Engineer: The target is the YubB ferredoxin-like domain-containing protein, with this sequence: MPNWCCGDLKIRGHIDDVKKFLDESIYQGGSITKNGDELELDNVSGHINGTRRCFIDSEYTECFYEDDNHQIIVVIPTEHAWGPYLQEFQVLSREFNVDFRFYGFERGGKFNCEFEILKGELTLNRIIGFNDYDWECPHPLMGG

The starting antibody Fv is: VH: QVQLQESGPGLVKPSETLSLTCTVSGFSVSDYELHWVRQAPGKGLEWLGVIFFNGKTEYNTPFTSRLTISVDTSKNQFSLKLSSVTAADTAVYYCARAEENALDHWGQGTLVTVSS VL: EIVLTQSPDFQSVTPKEKVTITCRASQSVLIFVHWYQQKPDQSPKLLIKHATELESGIPSRFSGSGSGTDFTLTINSLEAEDAATYYCQQTFKLPDTFGQGTKLEIK

Here is the predicted structure of the unmutated complex.
Amino acid sequence: MPNWCCGDLKIRGHIDDVKKFLDESIYQGGSITKNGDELELDNVSGHINGTRRCFIDSEYTECFYEDDNHQIIVVIPTEHAWGPYLQEFQVLSREFNVDFRFYGFERGGKFNCEFEILKGELTLNRIIGFNDYDWECPHPLMGG
Amino acid sequence: QVQLQESGPGLVKPSETLSLTCTVSGFSVSDYELHWVRQAPGKGLEWLGVIFFNGKTEYNTPFTSRLTISVDTSKNQFSLKLSSVTAADTAVYYCARAEENALDHWGQGTLVTVSS
Amino acid sequence: EIVLTQSPDFQSVTPKEKVTITCRASQSVLIFVHWYQQKPDQSPKLLIKHATELESGIPSRFSGSGSGTDFTLTINSLEAEDAATYYCQQTFKLPDTFGQGTKLEIK
Repeated sequence: MPNWCCGDLKIRGHIDDVKKFLDESIYQGGSITKNGDELELDNVSGHINGTRRCFIDSEYTECFYEDDNHQIIVVIPTEHAWGPYLQEFQVLSREFNVDFRFYGFERGGKFNCEFEILKGELTLNRIIGFNDYDWECPHPLMGG
Repeated sequence: QVQLQESGPGLVKPSETLSLTCTVSGFSVSDYELHWVRQAPGKGLEWLGVIFFNGKTEYNTPFTSRLTISVDTSKNQFSLKLSSVTAADTAVYYCARAEENALDHWGQGTLVTVSS
Repeated sequence: EIVLTQSPDFQSVTPKEKVTITCRASQSVLIFVHWYQQKPDQSPKLLIKHATELESGIPSRFSGSGSGTDFTLTINSLEAEDAATYYCQQTFKLPDTFGQGTKLEIK
């Protein structure tokens, strides 16, 4: 059994780019429908193509839409075997023209991790040990 | 030392089930993505299937109805069963481990002949 | 299913020459192409992962390039032990697929 790093993966970009990423990158299950300027995700499951360590943790997702820019943020619960491998997400971010943000909890190794990738550029990469929690941590008791 | 070793009968009769076991050392079968690949004599490599970290399996399209990949963590082994075999299933069968999608360690391979 | 087509199928080469093998995917696989070497009666051996990353222990005369649909394996100064069959593999979308192979022989 791997140590699972669990957290929400946030995917941001133009709605067409985000839909293309989801259509191409989520292997199994569910449906992704564009309805005007919104995306509807129903029973999305599987792994993210190109990553193999990243699996969809639940059927539940959230979408946030910004009308003026046709921007969308999709939030998907994910689990990553031994944590995310950032190079894979940088490749996906660059190729699909989307941003990623992630905060995850890894109980086995007793750490949290956080990353941000903006159009392929890694702008944040933190490993947060149990003794290094700041008070802003959303789930201080779930990680390390 | 990371090692993988295939074992099982070298001869299988048509319509029966081909059954192979991969015994590994130097790592735990529960910690890696594990694959089966085969190679018919004089031919190229054919991907058969994978078992992921979470125990889910995916099989190449021609094998979805006949192939089962499973893991035995207590013995540190994973296995392949291919039902209803024909002469077309004669091949060298490899087990392999994936690291970052790439098959970084392979077994030695075992020839399985399907013949009356 | 993503088809990988290698070129050439076979090449006879002189030692010290530069050898180039290509792999073309039927659709984009981003950088998720890996290269393997298989000598007669041996298991495949990983050479290059993610199109360009040289695997530990592989001689630096091997290199990889490409992204999207077109990928290249290069052997800059061929040595006698490089006589083998070479396979590309894509792992972006299941099912994983291999190219048909390129056999290199030494003149």

Analyst: Every structure and binding outcome here is computed rather than measured.

Engineer: With each chain numbered sequentially, the first mutant is heavy F53V/N54I, in CDR-H2. Heavy Phe53 rests against the target's Trp4, Arg53, Ala81 and Trp82, and heavy Asn54 against its Trp4 and Phe55. Is binding increased, decreased or unchanged?

Analyst: Predicted binding is decreased, so the starting design stays. Heavy Ile54 keeps the asparagine's partners, but heavy Val53 reaches only target Trp82. Valine may be too short for this largely aromatic patch, though either change could be responsible.

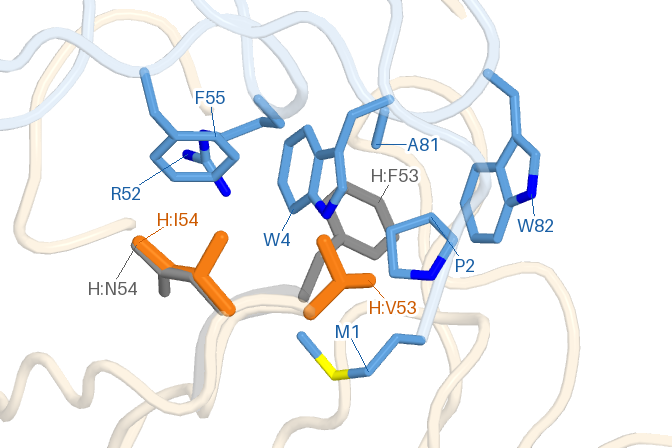
Heavy F53V/N54I, with old side chains in gray, new ones in orange and target residues, including Trp4, Phe55 and Trp82, in blue. The close-ups each come from a single predicted structure, whose polar contacts are dashed; the text counts only contacts that most of the models share.

Engineer: Light Phe92, in CDR-L3, lies against the target loop at Asn49 and Gly50. How does light F92H compare with the starting design?

Analyst: It probably underperforms by a wide margin, and is dropped. The mutant cannot be placed reliably on the target, so there are no contacts to interpret. A smaller, more polar ring may be a poor substitute for a hydrophobic one here.

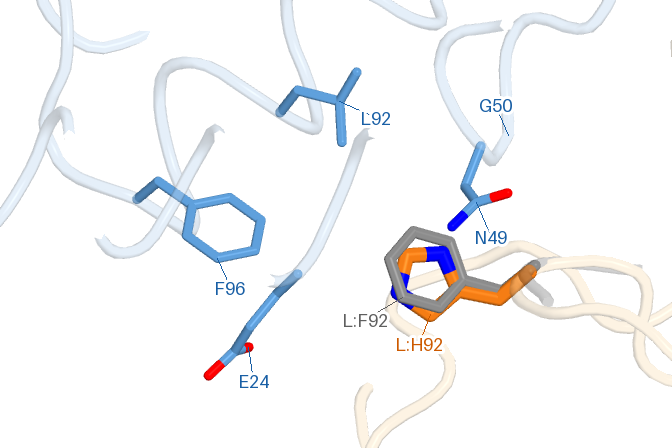
Light F92H beside target Glu24, Asn49, Gly50, Leu92 and Phe96.

Engineer: How does light F92W, replacing the same ring next to target Asn49 and Gly50, alter recognition?

Analyst: Predicted recognition improves, making this the best design so far. Light Trp92 keeps those loop contacts and extends to the target's helical residues Ser25, Leu92 and Phe96. Elsewhere, light Leu94 trades target His47 for Arg52, heavy Phe52 leaves target Phe55, and light Phe32 leaves target Val91. The larger indole probably bridges loop and helices, which fits the order of tryptophan over phenylalanine over histidine.

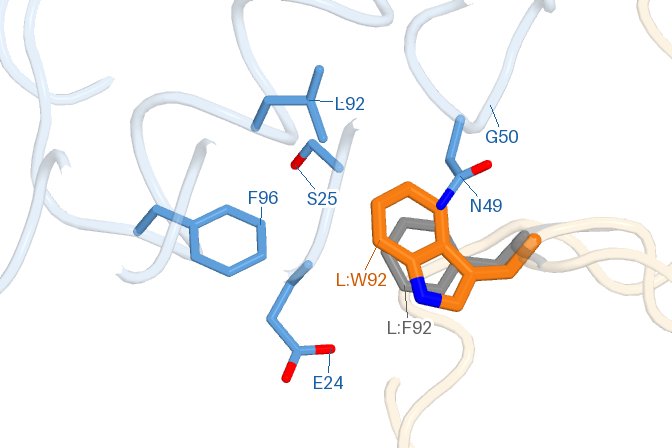
Light F92W with target Ser25, Asn49, Gly50, Leu92 and Phe96.

Engineer: In that design, heavy Phe53 touches target Pro2, Trp4, Arg53, Phe55 and Ala81. Does heavy F53L make the binder less effective?

Analyst: No, it is predicted to be more effective, and the change is carried forward. Heavy Leu53 sits against target Pro2 and Trp82, and heavy Phe52 regains target Phe55. Leucine touches less of the target, so contact alone does not explain the gain. It may let the neighbouring residues settle more comfortably.

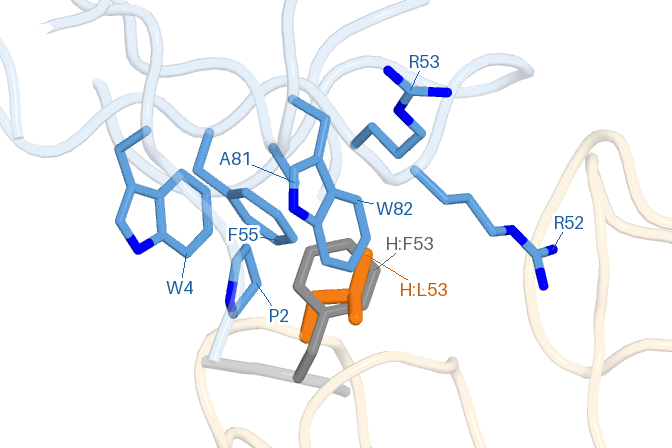
Heavy F53L among target Pro2, Trp4, Arg53, Phe55, Ala81 and Trp82.

Engineer: Heavy His35, in CDR-H1, only grazes target Arg52. Is the heavy H35Y mutant a better binder than the best design so far?

Analyst: No, they are predicted to be on par, and histidine stays. Tyrosine also just brushes that arginine. The salt bridge from heavy Glu33 to target Arg52 disappears, as does the hydrogen bond from heavy Glu100 to target Tyr85. The contacts do not explain why those losses are tolerated.

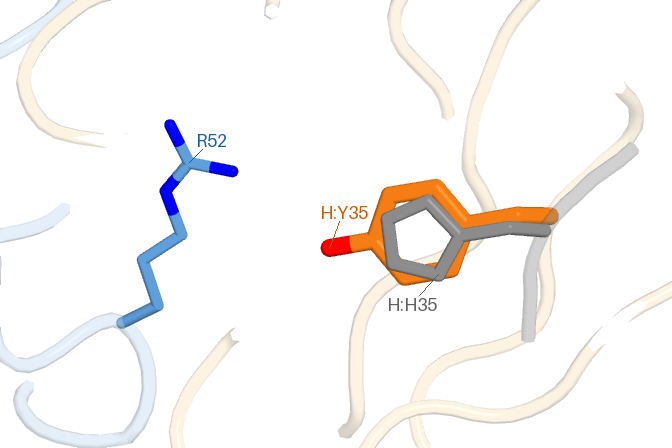
Heavy H35Y near target Arg52.

Engineer: Heavy L53D puts aspartate where leucine meets target Pro2 and Trp82. Does it reduce the hold on the target?

Analyst: Yes, the modelled hold is greatly reduced, so leucine stays. Heavy Asp53 touches only target Ala81. Heavy Ser30 and Asp31 lose their hydrogen bonds to the backbone of target Met1, and heavy Glu100 loses its bond to target Tyr85. Stripping water from a carboxylate is costly, and this mostly nonpolar patch probably offers little in return.

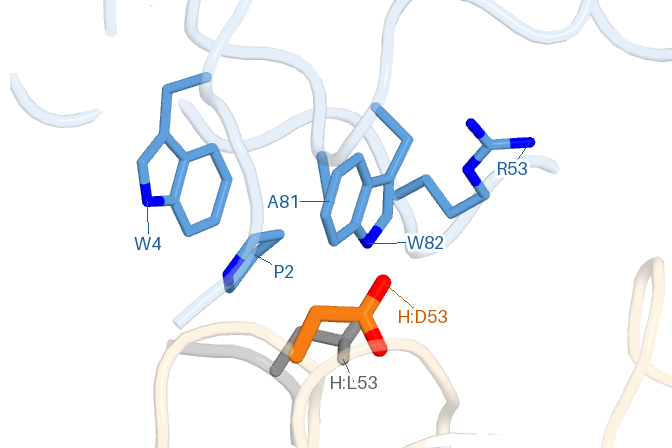
Heavy L53D with target Pro2, Trp4, Arg53, Ala81 and Trp82.

Engineer: Next is heavy D31R/light F32Y. Heavy Asp31, in CDR-H1, hydrogen-bonds to the target's Met1 backbone and leans on its Trp82. Light Phe32, in CDR-L1, contacts target Gly50 and Glu88. How would you classify the effect on binding?

Analyst: As a predicted decrease, so the pair is set aside. Heavy Arg31 still meets target Trp82 but lacks the backbone bond. Light Tyr32 stays on target Gly50 and hydrogen-bonds to target Glu88, while light Leu30 loses target Val91. The missing backbone bond may outweigh the new bond, but this mutant cannot separate the changes.

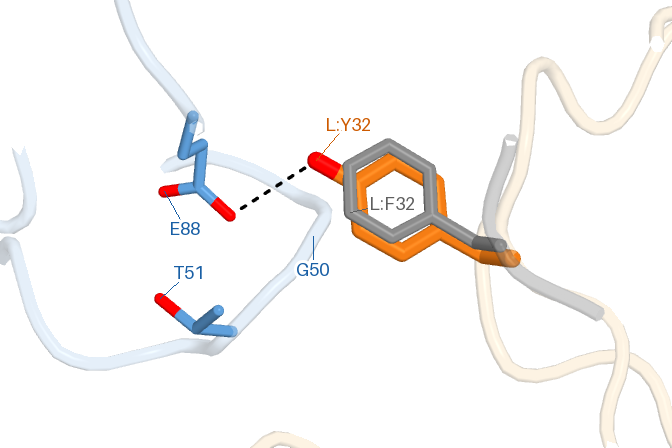
Light F32Y beside target Gly50, Thr51 and Glu88.

Engineer: Heavy Leu53 contacts target Pro2 and Trp82, and heavy Asn54 contacts target Trp4 and Phe55. Evaluate heavy L53Y/N54G against the best design so far.

Analyst: It is expected to underperform, and is not kept. Heavy Tyr53 spreads over target Pro2, Trp4, Phe55 and Ala81, but heavy Gly54 makes no lasting contact. Heavy Glu33 touches target Arg52 without its salt bridge, and heavy Phe52 loses target His47. Glycine removes a side chain from the aromatic patch and may loosen the loop, though the tyrosine could also contribute.

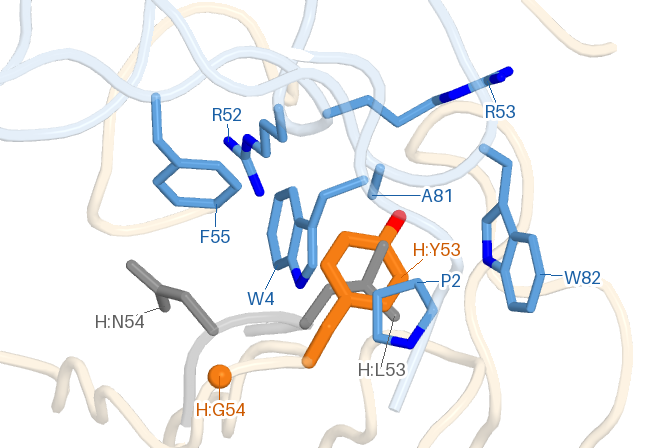
Heavy L53Y/N54G with target Pro2, Trp4, Phe55, Ala81 and Trp82.

Engineer: Heavy Phe52, in CDR-H2, lies against target His47 and Phe55, and light Phe32 against target Gly50 and Glu88. What does heavy F52L/light F32Y do to recognition?

Analyst: Recognition improves in the prediction, and both changes join the best design so far. Heavy Leu52 keeps target Phe55, while light Tyr32 keeps target Gly50 and again hydrogen-bonds to target Glu88. Light Trp92 gains a backbone-to-backbone hydrogen bond with target Gly50, heavy Leu53 reaches target Arg53, and light Lys93 reaches target Asn49. Light Leu30 loses target Val91.

A tyrosine hydroxyl suits a carboxylate, and the smaller leucine may allow closer seating. Neither change is isolated, however, and light F32Y also appears in a pair that ranks lower.

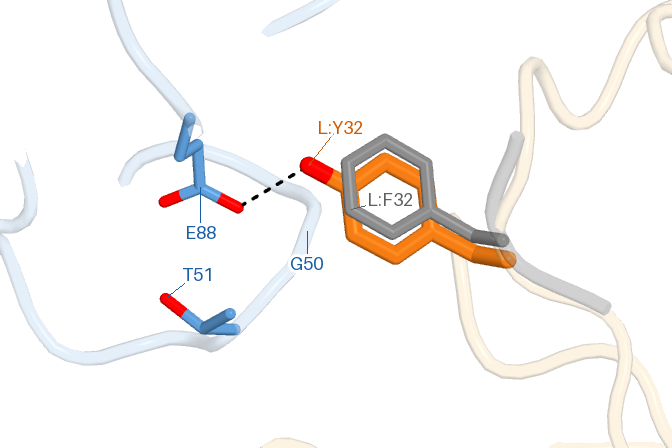
Light F32Y with target Gly50, Thr51 and Glu88 around it.

Engineer: Light Ile31, in CDR-L1, now makes only glancing contact with target Val91. Does light I31Y render the binder less effective?

Analyst: No, it is computed to be about equally effective, and isoleucine stays. The tyrosine rests more fully on target Val91, but heavy Glu100 loses its hydrogen bond to target Tyr85. These may offset each other, or both may matter little.

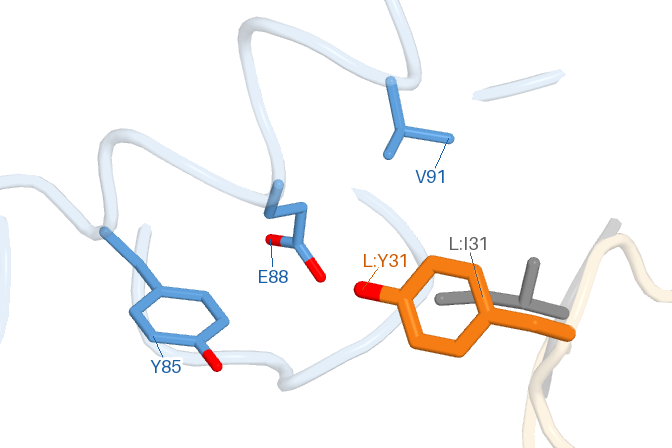
Light I31Y near target Tyr85, Glu88 and Val91.

Engineer: Heavy Leu53 now sits against target Arg53 and Phe55. Does heavy L53Y alone give a better binder?

Analyst: No, the predictions put them level, so leucine remains. Tyrosine keeps those partners and adds target Pro2, Trp4, Ala81 and Trp82. The backbone of heavy Asp31 gains a hydrogen bond to target Trp82, while heavy Glu100 loses its bond to target Tyr85. Broader contact here again brings no advantage. The result also points to glycine as the likelier problem in heavy L53Y/N54G, although the surrounding design differs.

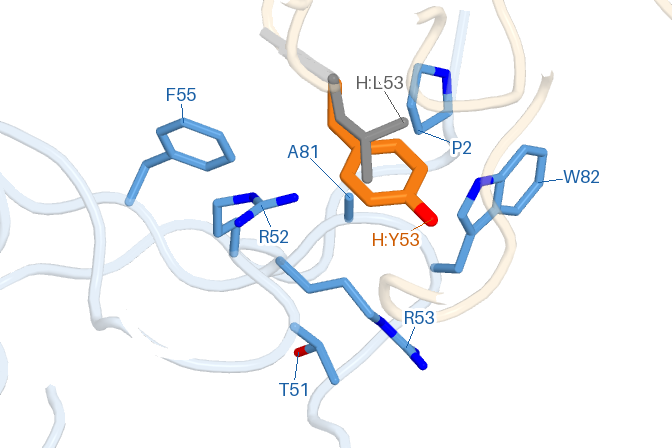
Heavy L53Y among target Pro2, Arg53, Phe55, Ala81 and Trp82.

Engineer: Heavy Asn54 still touches target Trp4 and Phe55. Does heavy N54W loosen the hold?

Analyst: Yes, the predicted hold is much weaker, and asparagine stays. No dependable bound arrangement emerges, so any reason is tentative. The indole may simply be too bulky for the space beside the target's rings.

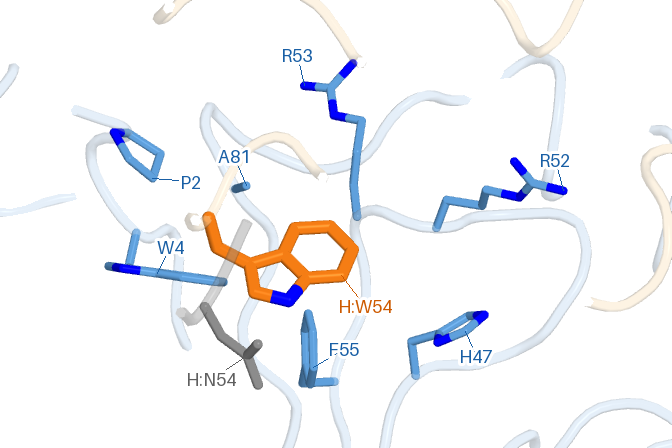
Heavy N54W with target Pro2, Trp4, His47 and Phe55.

Engineer: Light Leu94, in CDR-L3, contacts target Tyr27 and Arg52. With light L94I, does binding rise, fall or stay the same?

Analyst: Predicted binding is essentially unchanged, so leucine is retained. Isoleucine meets the same residues, although light Lys93 slips off target Asn49. The site seems to accept either branching pattern in a hydrophobic side chain of this size.

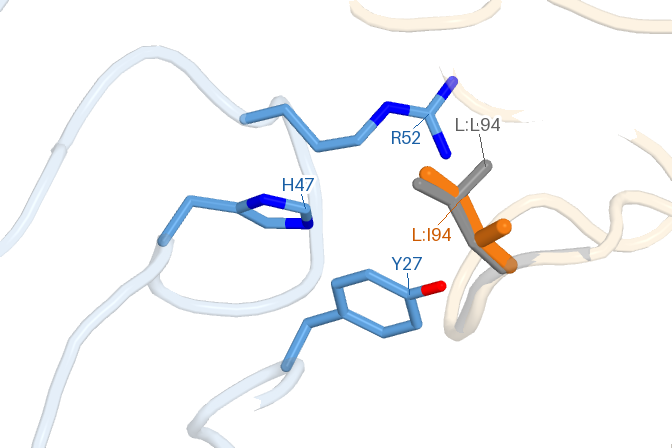
Light L94I beside target Tyr27, His47 and Arg52.

Engineer: Heavy L53E puts glutamate where leucine meets target Arg53 and Phe55. How does it compare with the best design so far?

Analyst: It probably underperforms, and is not carried forward. Heavy Glu53 touches target Pro2 and Ala81 and forms no salt bridge with target Arg53. Heavy Asn54 loses target Trp4, and light Lys93 loses target Asn49. A hydrogen bond from the heavy Asp31 backbone to target Trp82 and renewed contact between light Leu30 and target Val91 apparently do not compensate. As with aspartate, negative charge seems unwelcome here despite the nearby arginine.

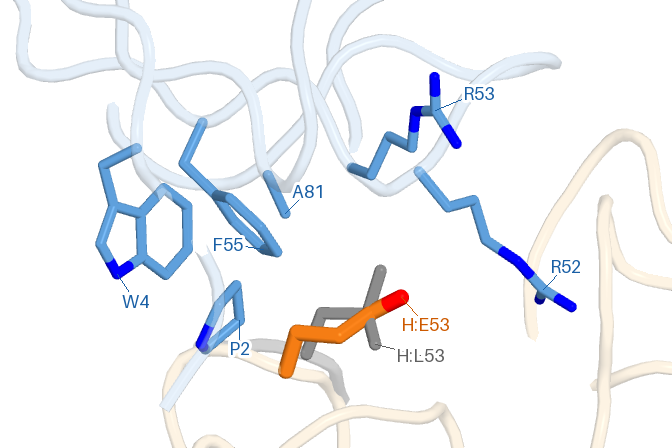
Heavy L53E with target Pro2, Trp4, Arg53, Phe55 and Ala81.

Engineer: Light Leu30, in CDR-L1, leans on Glu95 in a target helix. How does light L30I affect recognition?

Analyst: Modelled recognition is about the same, and leucine stays. Isoleucine keeps target Glu95 and also reaches target Phe96. Light Trp92 already touches that ring, so further contact may add little.

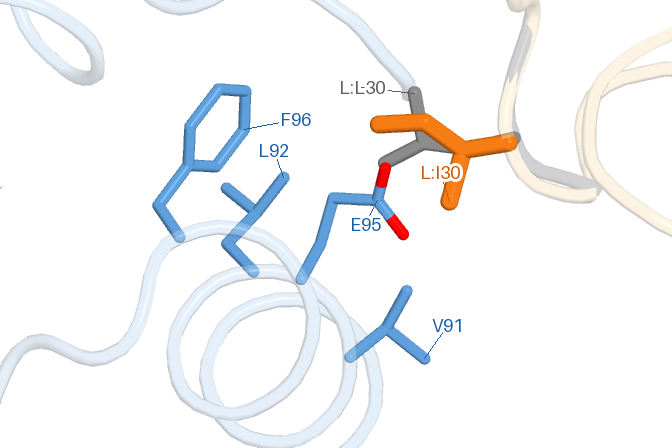
Light L30I near target Val91, Leu92, Glu95 and Phe96.

Engineer: Which design ranks highest overall?

Analyst: The one with heavy F52L/F53L and light F32Y/F92W. It is predicted to bind far better than the start, and its interface is modelled with confidence. Its sequence is: VH: QVQLQESGPGLVKPSETLSLTCTVSGFSVSDYELHWVRQAPGKGLEWLGVILLNGKTEYNTPFTSRLTISVDTSKNQFSLKLSSVTAADTAVYYCARAEENALDHWGQGTLVTVSS VL: EIVLTQSPDFQSVTPKEKVTITCRASQSVLIYVHWYQQKPDQSPKLLIKHATELESGIPSRFSGSGSGTDFTLTINSLEAEDAATYYCQQTWKLPDTFGQGTKLEIK

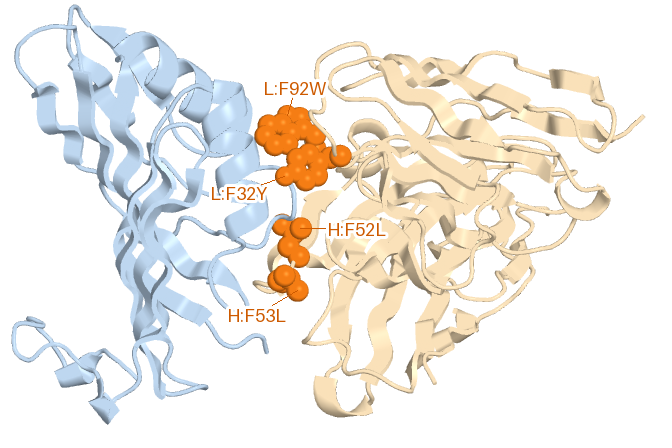
The whole final complex, with the target in pale blue, the binder in pale orange and the side chains that differ from the start as orange spheres.

Engineer: What does this target want from a binder?

Analyst: On the light chain, the predictions favor a large aromatic at position 92, where tryptophan spans the target's Asn49 and Gly50 loop and the nearby helices. On the heavy chain, they favor an uncharged, largely hydrophobic residue at 53, with leucine ahead of phenylalanine and level with tyrosine, and asparagine at 54 against target Trp4 and Phe55. Heavy Leu52 and light Tyr32 are favored as a pair, meeting target Phe55 and Glu88 respectively.

Around these lies a polar network. Heavy Glu33 and light Asp96 form salt bridges with target Arg52, which also bonds to the light Thr91 backbone. Heavy Glu58 and Glu100 hydrogen-bond to target Tyr27 and Tyr85, and heavy Ser30 and Asn101 to the target backbone at Met1 and Gly50. No mutant replaces these binder residues, so their value is inferred from structure alone.

The alternatives at heavy 35 and light 30, 31 and 94 make little difference. The predictions argue against histidine at light 92, acids at heavy 53 and tryptophan at heavy 54. With less certainty, because these come in pairs, they also disfavor heavy Arg31, Val53, Ile54 and Gly54. Overall, they favor side chains matched to each patch in size and polarity over those that merely touch more of the target.